Student: The target is indole-3-glycerol phosphate synthase from Methanobacteriaceae, an enzyme of tryptophan biosynthesis. The site is a mostly helical surface, and the binder is a nanobody.

Target sequence: MKFTDIIRERERLLEIRKKYQPLAELKENIKRVKLRTDFKKSLRKDEDVSIICEYKPASPSLGEISQLTVGDVVPLFEEGGASAVSVLTEESFFKSNIDNLKLACKITRLPLLRKDFIMDPYQIYEARAYGASAVLLMADIYPDLGEGIEICNYLDMDALVECKNQKEIETAVKAGAEVIGINNRDFNDFKIDLGRTEKMASYVPSNITLVSESGVQTPEDVHFLSELGVDALLVGSSIMKSSNILEKVNSLVLAGKNSKTGRSKGQR

Starting nanobody: QVQLQESGGGLVQAGGSLRLSCAASGSISIFFLYTWYRQAPGKQREWVATMLSNGEISYASSVEGRFTLSRDNAKNTVYLQMNSLKPEDTAVYYCNLDVFLRDYWGQGTQVTVSS

Structure prediction before any mutation:
């Protein structure tokens, strides 16, 4: 499974979506969709590291992860103390869809992140129309990162800008990113290394909200990442695979309480 | 313009059953999400169940195993079968159907479960 296959399929389905649900109709529908709780603000707490719980029924690396639905898990995420919910909406490799975002919106008032391969302004408007509070923008996929961030701001949404290295972090900061994500998973070999966050966290200015993505399995992982000055952790597979999702979410949330460490210039 | 009318509510003793109906003035086969909500006095509106167009159904944990959502496209009606009713199920129940982000609501039907 190549990353380029995912991008190609996303491009194909995007053109179909534009035909059946034109941008002009999305813009009209957005006028009737009330904003939800602010995503960035819900993550950035004085003393706690926040947990973002992710609905991910499948992935390219794992295949099927869970047969549970959005309706099965989102209430448990919220009861367990999640600060936000991430919803995969990619159809072919993650086995989800945009209607799952709308369903999550019906179930919870928590802020919702659209997790997808966003490459076109249409998808940002679509996310807003379906009730998202934020969208993922990957620094190496979205063509004009500054444009994407400006569209999010216009729509009263946050962009979670995912960066793979220092250069992408610097680009994201220059483009106006207010929330930066570091993914601990390498897309080429799917290996997870929490050291990626350790290596890159100091490059993210302290005024920017920092999210670490992938690899969190235990309260000990939460403590480790908290010491690096992250504001939030996005956790998917270990939660979705758990035999007791509520207990799993709560254990990670408790590990994040009073664990927040600041990032400052000159610290090593 | 589709209009929705709920019916089937009423007073029932604990352990009893009711079947709520949501009759549409037009075809229901066009909708993507078929939802029931409920709202008890002094509380926020609570999600109960949703069916997606592909047939997938999700239930709130408080009703799972007791409530069954279904639809009949020929009669343009969505149903909520409620079994093993408890006093805490007392609420006004609302039908909500939507397609391409256009949503339609009924007026609600009262369900009262006495002990």
């Amino acid at each position: 499974m190549k990353f380029t296959d995912i991008i190609r399929e996303r491009e194909r389905l995007l053109e179909i979506r534009k035909k059946y649900q034109p941008l002009a109709e999305l813009k009209e529908n957005i006028k009737r969709v009330k904003l939800r709780t602010d995503f960035k603000k819900s993550l950035r707490k004085d003393e706690d590291v926040s947990i973002i719980c992710e609905y991910k029924p499948a992935s390219p690396s794992l295949g099927e992860i869970s047969q549970l639905t959005v309706g099965d898990v989102v209430p448990l995420f919220e009861e367990g103390g999640a600060s936000a919910v991430s919803v995969l909406t990619e159809e072919s490799f993650f086995k989800s869809n945009i209607d799952n975002l709308k369903l999550a919106c019906k179930i919870t008032r928590l802020p919702l992140l659209r997790k997808d391969f966003i490459m076109d302004p249409y998808q940002i408007y679509e996310a807003r129309a379906y009730g998202a509070s934020a969208v993922l923008l990957m620094a190496d996929i979205y063509p004009d990162l500054g444009e994407g961030i400006e569209i999010c701001n216009y729509l009263d949404m946050d962009a979670l800008v995912e960066c793979k290295n220092q250069k992408e972090i610097e680009t994201a900061v220059k483009a106006g990113a207010e929330v930066i994500g570091i993914n601990n998973r390498d897309f080429n070999d799917f290996k997870i290394d929490l050291g990626r966050t350790e290596k890159m966290a100091s490059y993210v200015p302290s005024n920017i909200t920092l999210v670490s993505e992938s690899g969190v399995q235990t309260p000990e992982d939460v403590h480790f990442l908290s010491e690096l000055g992250v504001d939030a952790l996005l956790v998917g597979s270990s939660i979705m695979k758990s035999s007791n999702i509520l207990e799993k979410v709560n254990s990670l949330v408790l590990a994040g309480k009073n664990s927040k460490t600041g990032r400052s210039k000159g610290q090593r | 313009q589709v209009q929705l009318q709920e019916s089937g509510g009423g007073l029932v003793q604990a352990g009893g059953s009711l079947r709520l109906s949501c009759a549409a003035s037009g075809s229901i086969s066009i909708f993507f999400l078929y939802t029931w909500y409920r709202q008890a006095p002094g509380k926020q509106r609570e999600w109960v169940a949703t069916m997606l167009s592909n047939g997938e159904i999700s239930y709130a944990s408080s009703v799972e195993g007791r409530f069954t959502l279904s639809r009949d496209n020929a009669k343009n009606t969505v149903y909520l079968q409620m079994n093993s009713l408890k006093p805490e199920d007392t609420a006004v129940y609302y039908c909500n159907l939507d397609v391409f982000l256009r949503d339609y609501w009924g007026q609600g039907t009262q369900v009262t479960v006495s002990s």

How do I read the trials?

Tutor: Each mutates the template, meaning the best design so far. Numbering is sequential along each chain and follows no antibody scheme. All structures and binding effects here are model predictions, so experiments might show something different.

Student: What does L33H in CDR1 do?

Tutor: It is predicted to diminish binding. The binder's L33 rests against target K102 and K106, whereas the histidine variant has no reliable pose. Leucine may suit the lysines' hydrocarbon stems better than a polar ring does.

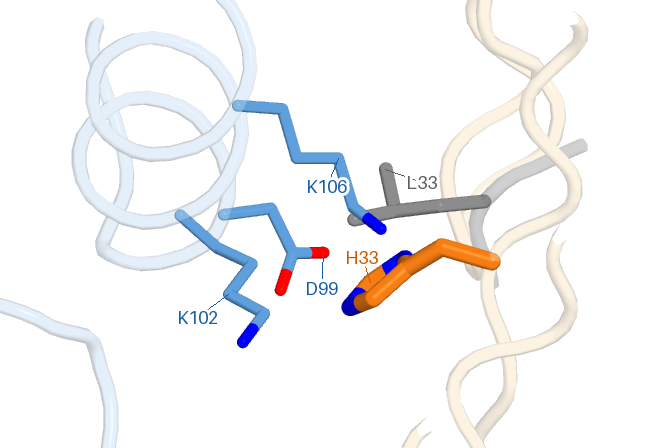
L33H near target D99, K102 and K106, with the old side chain gray, the new one orange and target residues blue. In every panel, a dashed line is a polar contact in that particular model; a bond that most other predictions lack is treated as absent in the text.

Student: And T50V in CDR2?

Tutor: Predicted binding diminishes here too. The binder's T50 lies against target L103. Valine swaps a hydroxyl for a methyl, which looks reasonable beside leucine, but the variant cannot be placed with confidence, and the contacts do not explain why.

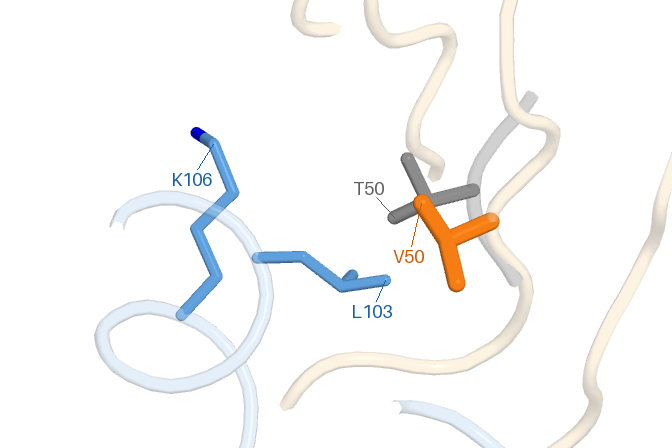
T50V with target L103 and K106.

Student: What about L101R in CDR3?

Tutor: That mutation is expected to diminish binding, so the starting design remains the template. Its L101 nestles against target N29, A129 and Y130, while arginine leaves the pose uncertain. A long, charged side chain probably fits this partly nonpolar patch poorly.

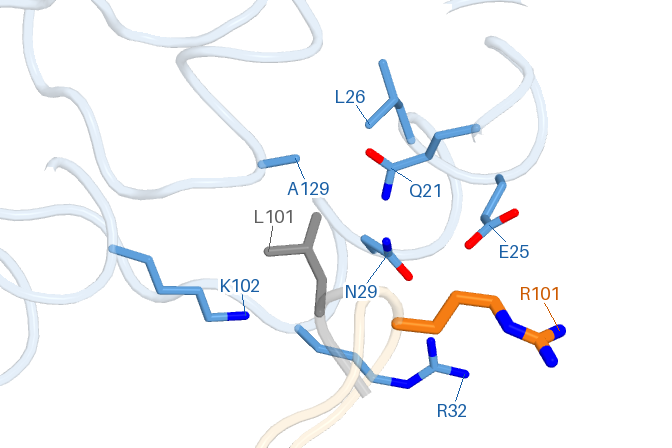
L101R amid target Q21, E25, L26, N29 and A129.

Student: How does F32R in CDR1 fare?

Tutor: It is predicted to boost binding greatly, and it enters the template. The phenylalanine only grazes target D99, and the arginine has no lasting target contact. Elsewhere, binder F31 gains contact with target Y20, binder L52 meets target L103, and binder S53 forms a backbone hydrogen bond with target D99. Binder L33 and Y37 leave target K106, and binder Q44 loses its hydrogen bond to target R109. The benefit therefore seems indirect, perhaps arising from how the loops settle.

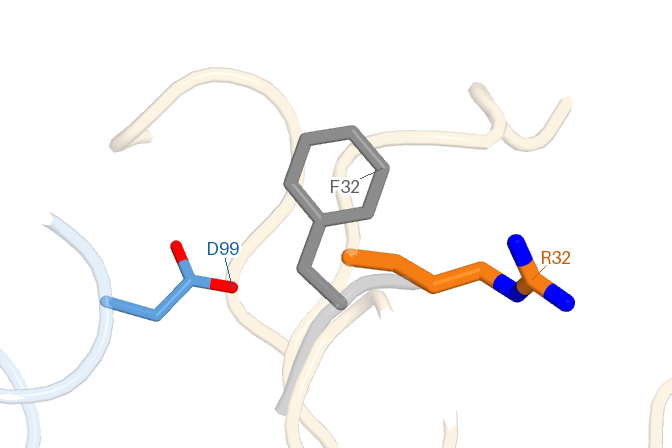
F32R with target D99.

Student: What happens with F100Y in CDR3?

Tutor: Binding is predicted to diminish. Both residues make a backbone hydrogen bond with target N29, and tyrosine also leans on target Q21. These contacts do not explain the decline, but they show that an added contact need not help.

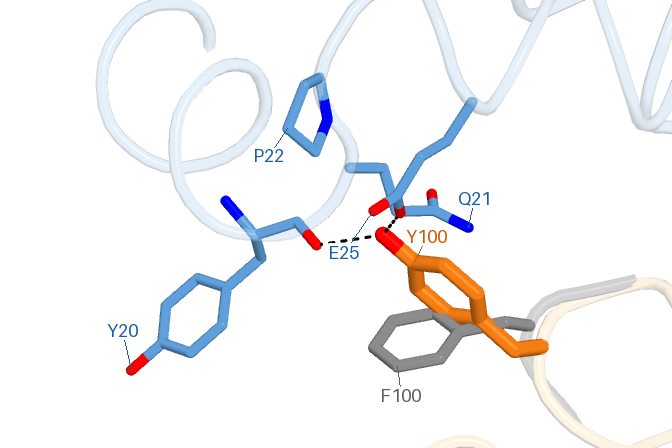
F100Y near target Y20, Q21, P22 and E25.

Student: And D98W, in the same loop?

Tutor: A large boost in binding is predicted, and the template now carries F32R/D98W. Aspartate forms a salt bridge with target K102, whereas tryptophan lies against both K102 and Y130. Its broad ring plausibly buries more surface, outweighing the lost charge pair. Binder T35 also gains a hydrogen bond to target K106, and binder L101 trades target A129 for E25 and L26, while binder F100 loses its backbone bond with target N29.

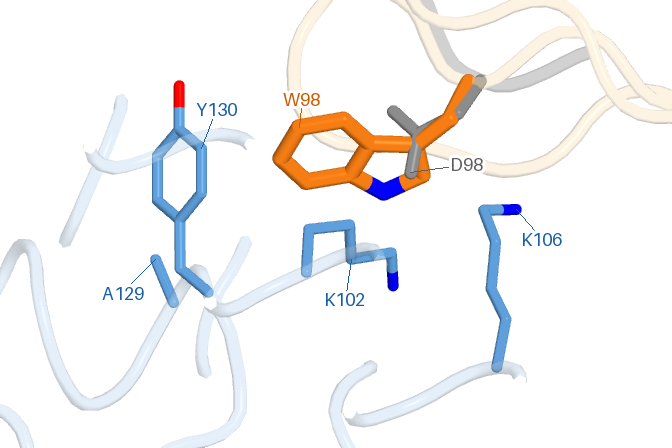
D98W with target K102, K106, A129 and Y130.

Student: What does Y59E in CDR2 do?

Tutor: It is predicted to diminish binding sharply. Tyrosine skims target G71 and D72, and glutamate skims only G71. Among other shifts, binder R32 gains a salt bridge with target D99, but binder F31 loses target Y20 and Q21. The cost may come from this rearrangement, since direct contact is so light.

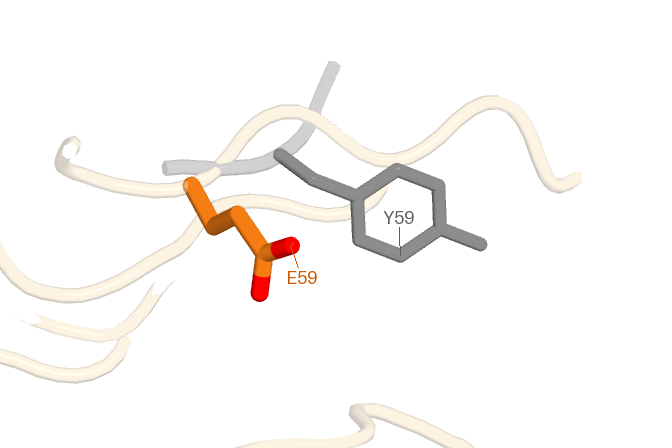
Y59E, with no target residue close enough to draw.

Student: How about L52H, also in CDR2?

Tutor: Predicted binding diminishes greatly. The binder's L52 sits against target D99 and L103, and no dependable pose emerges with histidine. A polar ring is probably a poor partner for the target's leucine.

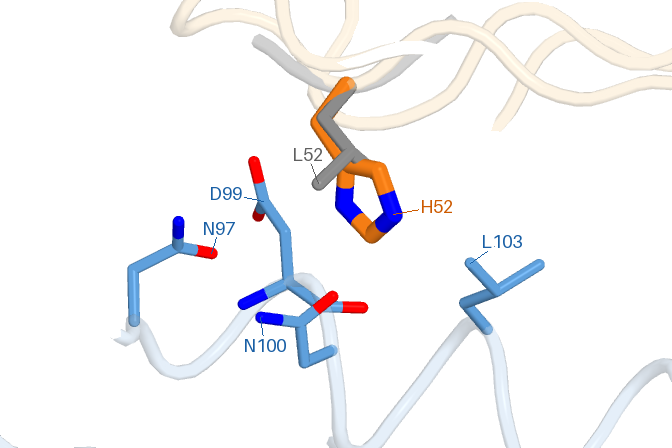
L52H, with the variant laid onto the template's pose, near target N97, D99, N100 and L103.

Student: What comes of F100H?

Tutor: It is predicted to boost binding, making the template F32R/D98W/F100H. Phenylalanine brushes target E25 and N29, histidine brushes only E25, and binder L101 gains contact with target Q21. Given the tyrosine result, a smaller ring may let the loop settle better, though the contacts offer little evidence.

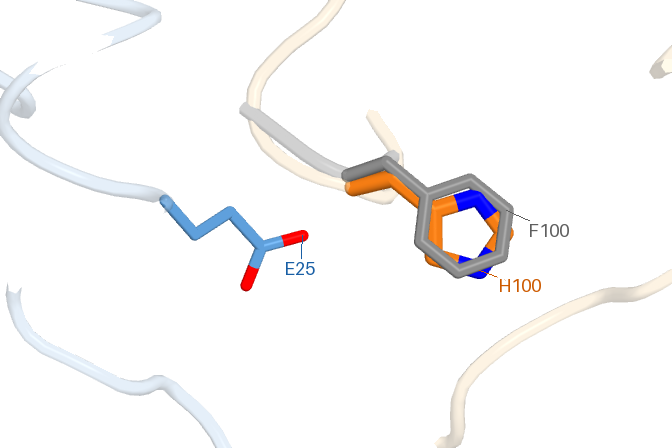
F100H beside target E25.

Student: And R102K in CDR3?

Tutor: Predicted binding is essentially unchanged, so the template keeps arginine. The binder's R102 forms a salt bridge with target E28 but also presses against the like-charged target R32. Lysine loses the bridge, meets target N29 and stays near that positive charge. The bridge appears dispensable.

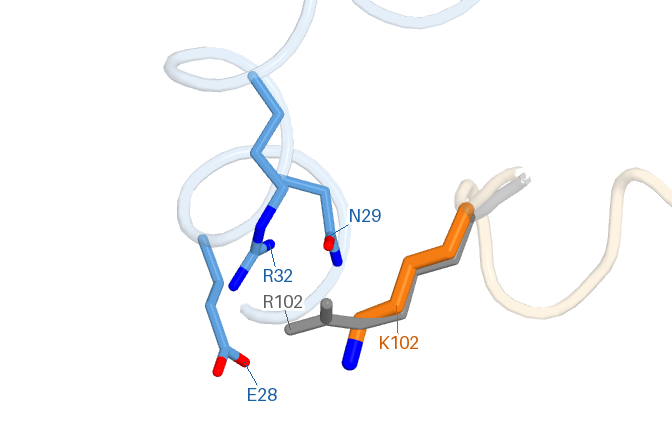
R102K with target E28, N29 and R32.

Student: What about L52G?

Tutor: This is expected to diminish binding. Glycine gives up leucine's contact with target L103 and scarcely reaches target D99. Together with L52H, it suggests that this position needs nonpolar bulk.

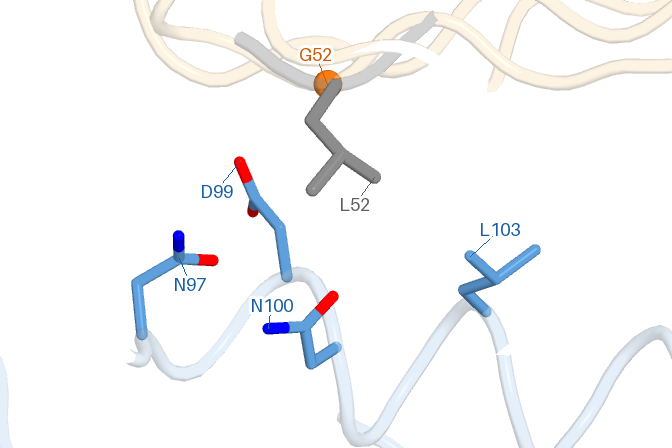
L52G near target N97, D99, N100 and L103.

Student: What does the reversal W98D do?

Tutor: It is predicted to diminish binding severely. The salt bridge to target K102 returns, but the ring's contacts with K102 and Y130 vanish. Binder L33, L52 and S53 also lose target D99, although CDR3 regains contacts with target N29 and A129. Here again, covering surface seems worth more than pairing charges.

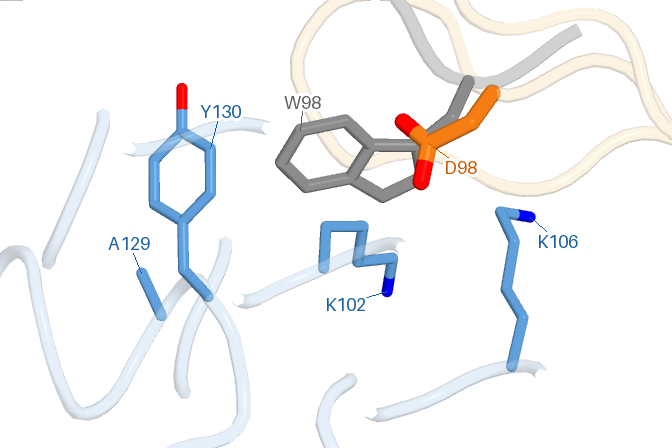
W98D with target K102, K106, A129 and Y130.

Student: How does L101F fare?

Tutor: Binding is predicted to hold about level, and leucine stays. Both residues touch target Q21, E25, L26, N29 and Y130. Phenylalanine adds target A129 but loses backbone hydrogen bonds with target N29 and R32. The patch apparently accepts either hydrophobic side chain, in contrast to arginine earlier.

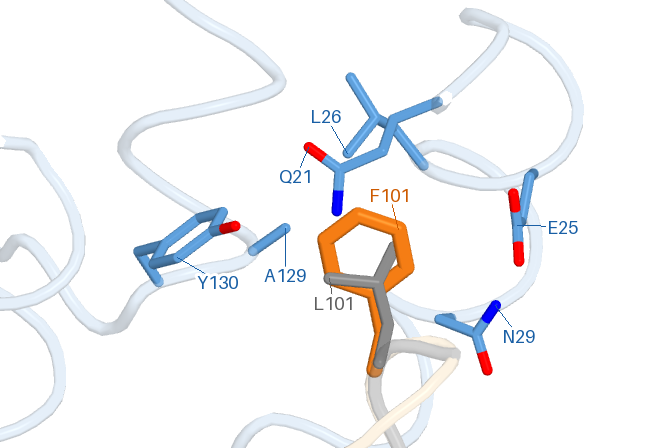
L101F amid target Q21, E25, L26, N29, A129 and Y130.

Student: And D103I in CDR3?

Tutor: The prediction is greatly diminished binding. Aspartate only just reaches target K106, while isoleucine lies against target D72 in a different binding pose. The aspartate may support the loop's shape or the nanobody's orientation, which its slight contact would not reveal.

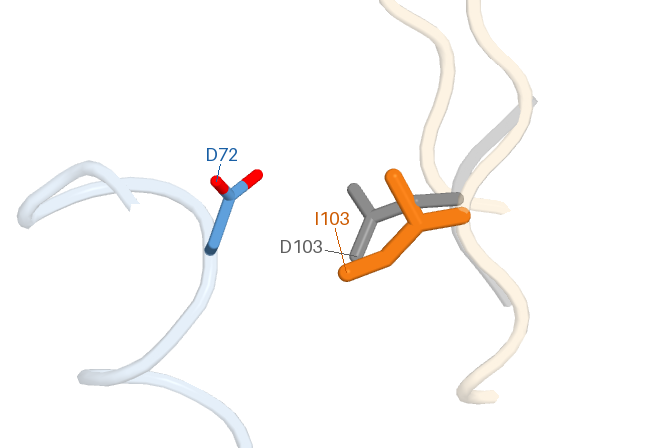
D103I near target D72, with the old binder laid onto the new pose.

Student: What happens with F31A in CDR1?

Tutor: It is predicted to diminish binding. The ring rests on target Y20 and Q21, while alanine keeps no stable contact. Among other shifts, binder L52 and S53 lose target D99 as binder R32 gains a salt bridge to it. The ring may help anchor this edge of the interface.

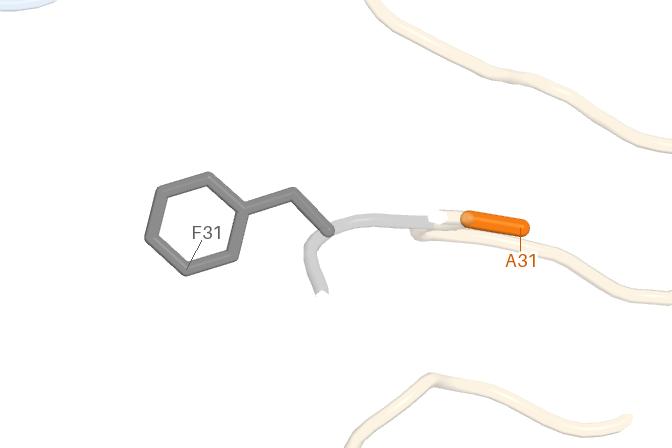
F31A, with the old binder laid onto the new pose and no target residue close enough to draw.

Student: What about R102L?

Tutor: Little change in binding is predicted, and the template stands. Leucine gives up the salt bridge with target E28 and lies against target N29 and R32. Relief from charge repulsion may offset that loss, but the lysine result suggests the bridge simply contributes little.

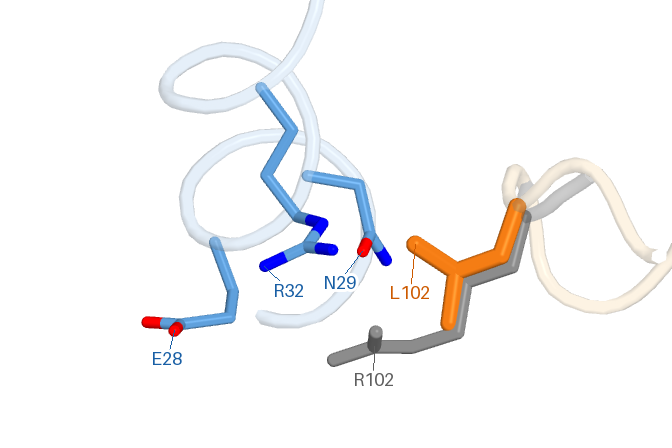
R102L with target E28, N29 and R32.

Student: Which design is best overall?

Tutor: The one carrying F32R/D98W/F100H. It is predicted to bind far better than the start, with a confidently modelled interface.

Its sequence: QVQLQESGGGLVQAGGSLRLSCAASGSISIFRLYTWYRQAPGKQREWVATMLSNGEISYASSVEGRFTLSRDNAKNTVYLQMNSLKPEDTAVYYCNLWVHLRDYWGQGTQVTVSS

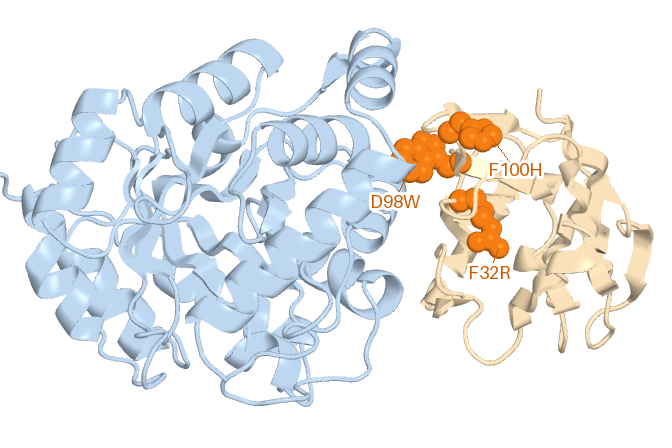
The whole final complex, with the target pale blue, the binder pale orange and the side chains of F32R/D98W/F100H as orange spheres.

Student: What does this target want from a binder?

Tutor: The predictions favor nonpolar side chains spread over its helices: tryptophan at binder position 98 against target K102 and Y130, leucine or phenylalanine at 101 against target L26 and Y130, leucine at 52 against target L103, and phenylalanine at 31 against target Y20. Around these, binder T35 and N96 hydrogen-bond to target K106, binder S53 to target D99, and binder S58 to target T69, while framework W47 covers target G71, L103 and I107. No trial tests those supporting positions.

In the binder, the predictions also favor R32 and H100, despite little direct contact, and keeping L33, T50, Y59 and D103. Position 102 tolerates arginine, lysine or leucine. They argue against histidine at 33 or 52, arginine at 101, tyrosine at 100, stripping the side chain from 31 or 52, and trading the ring at 98 for a salt bridge.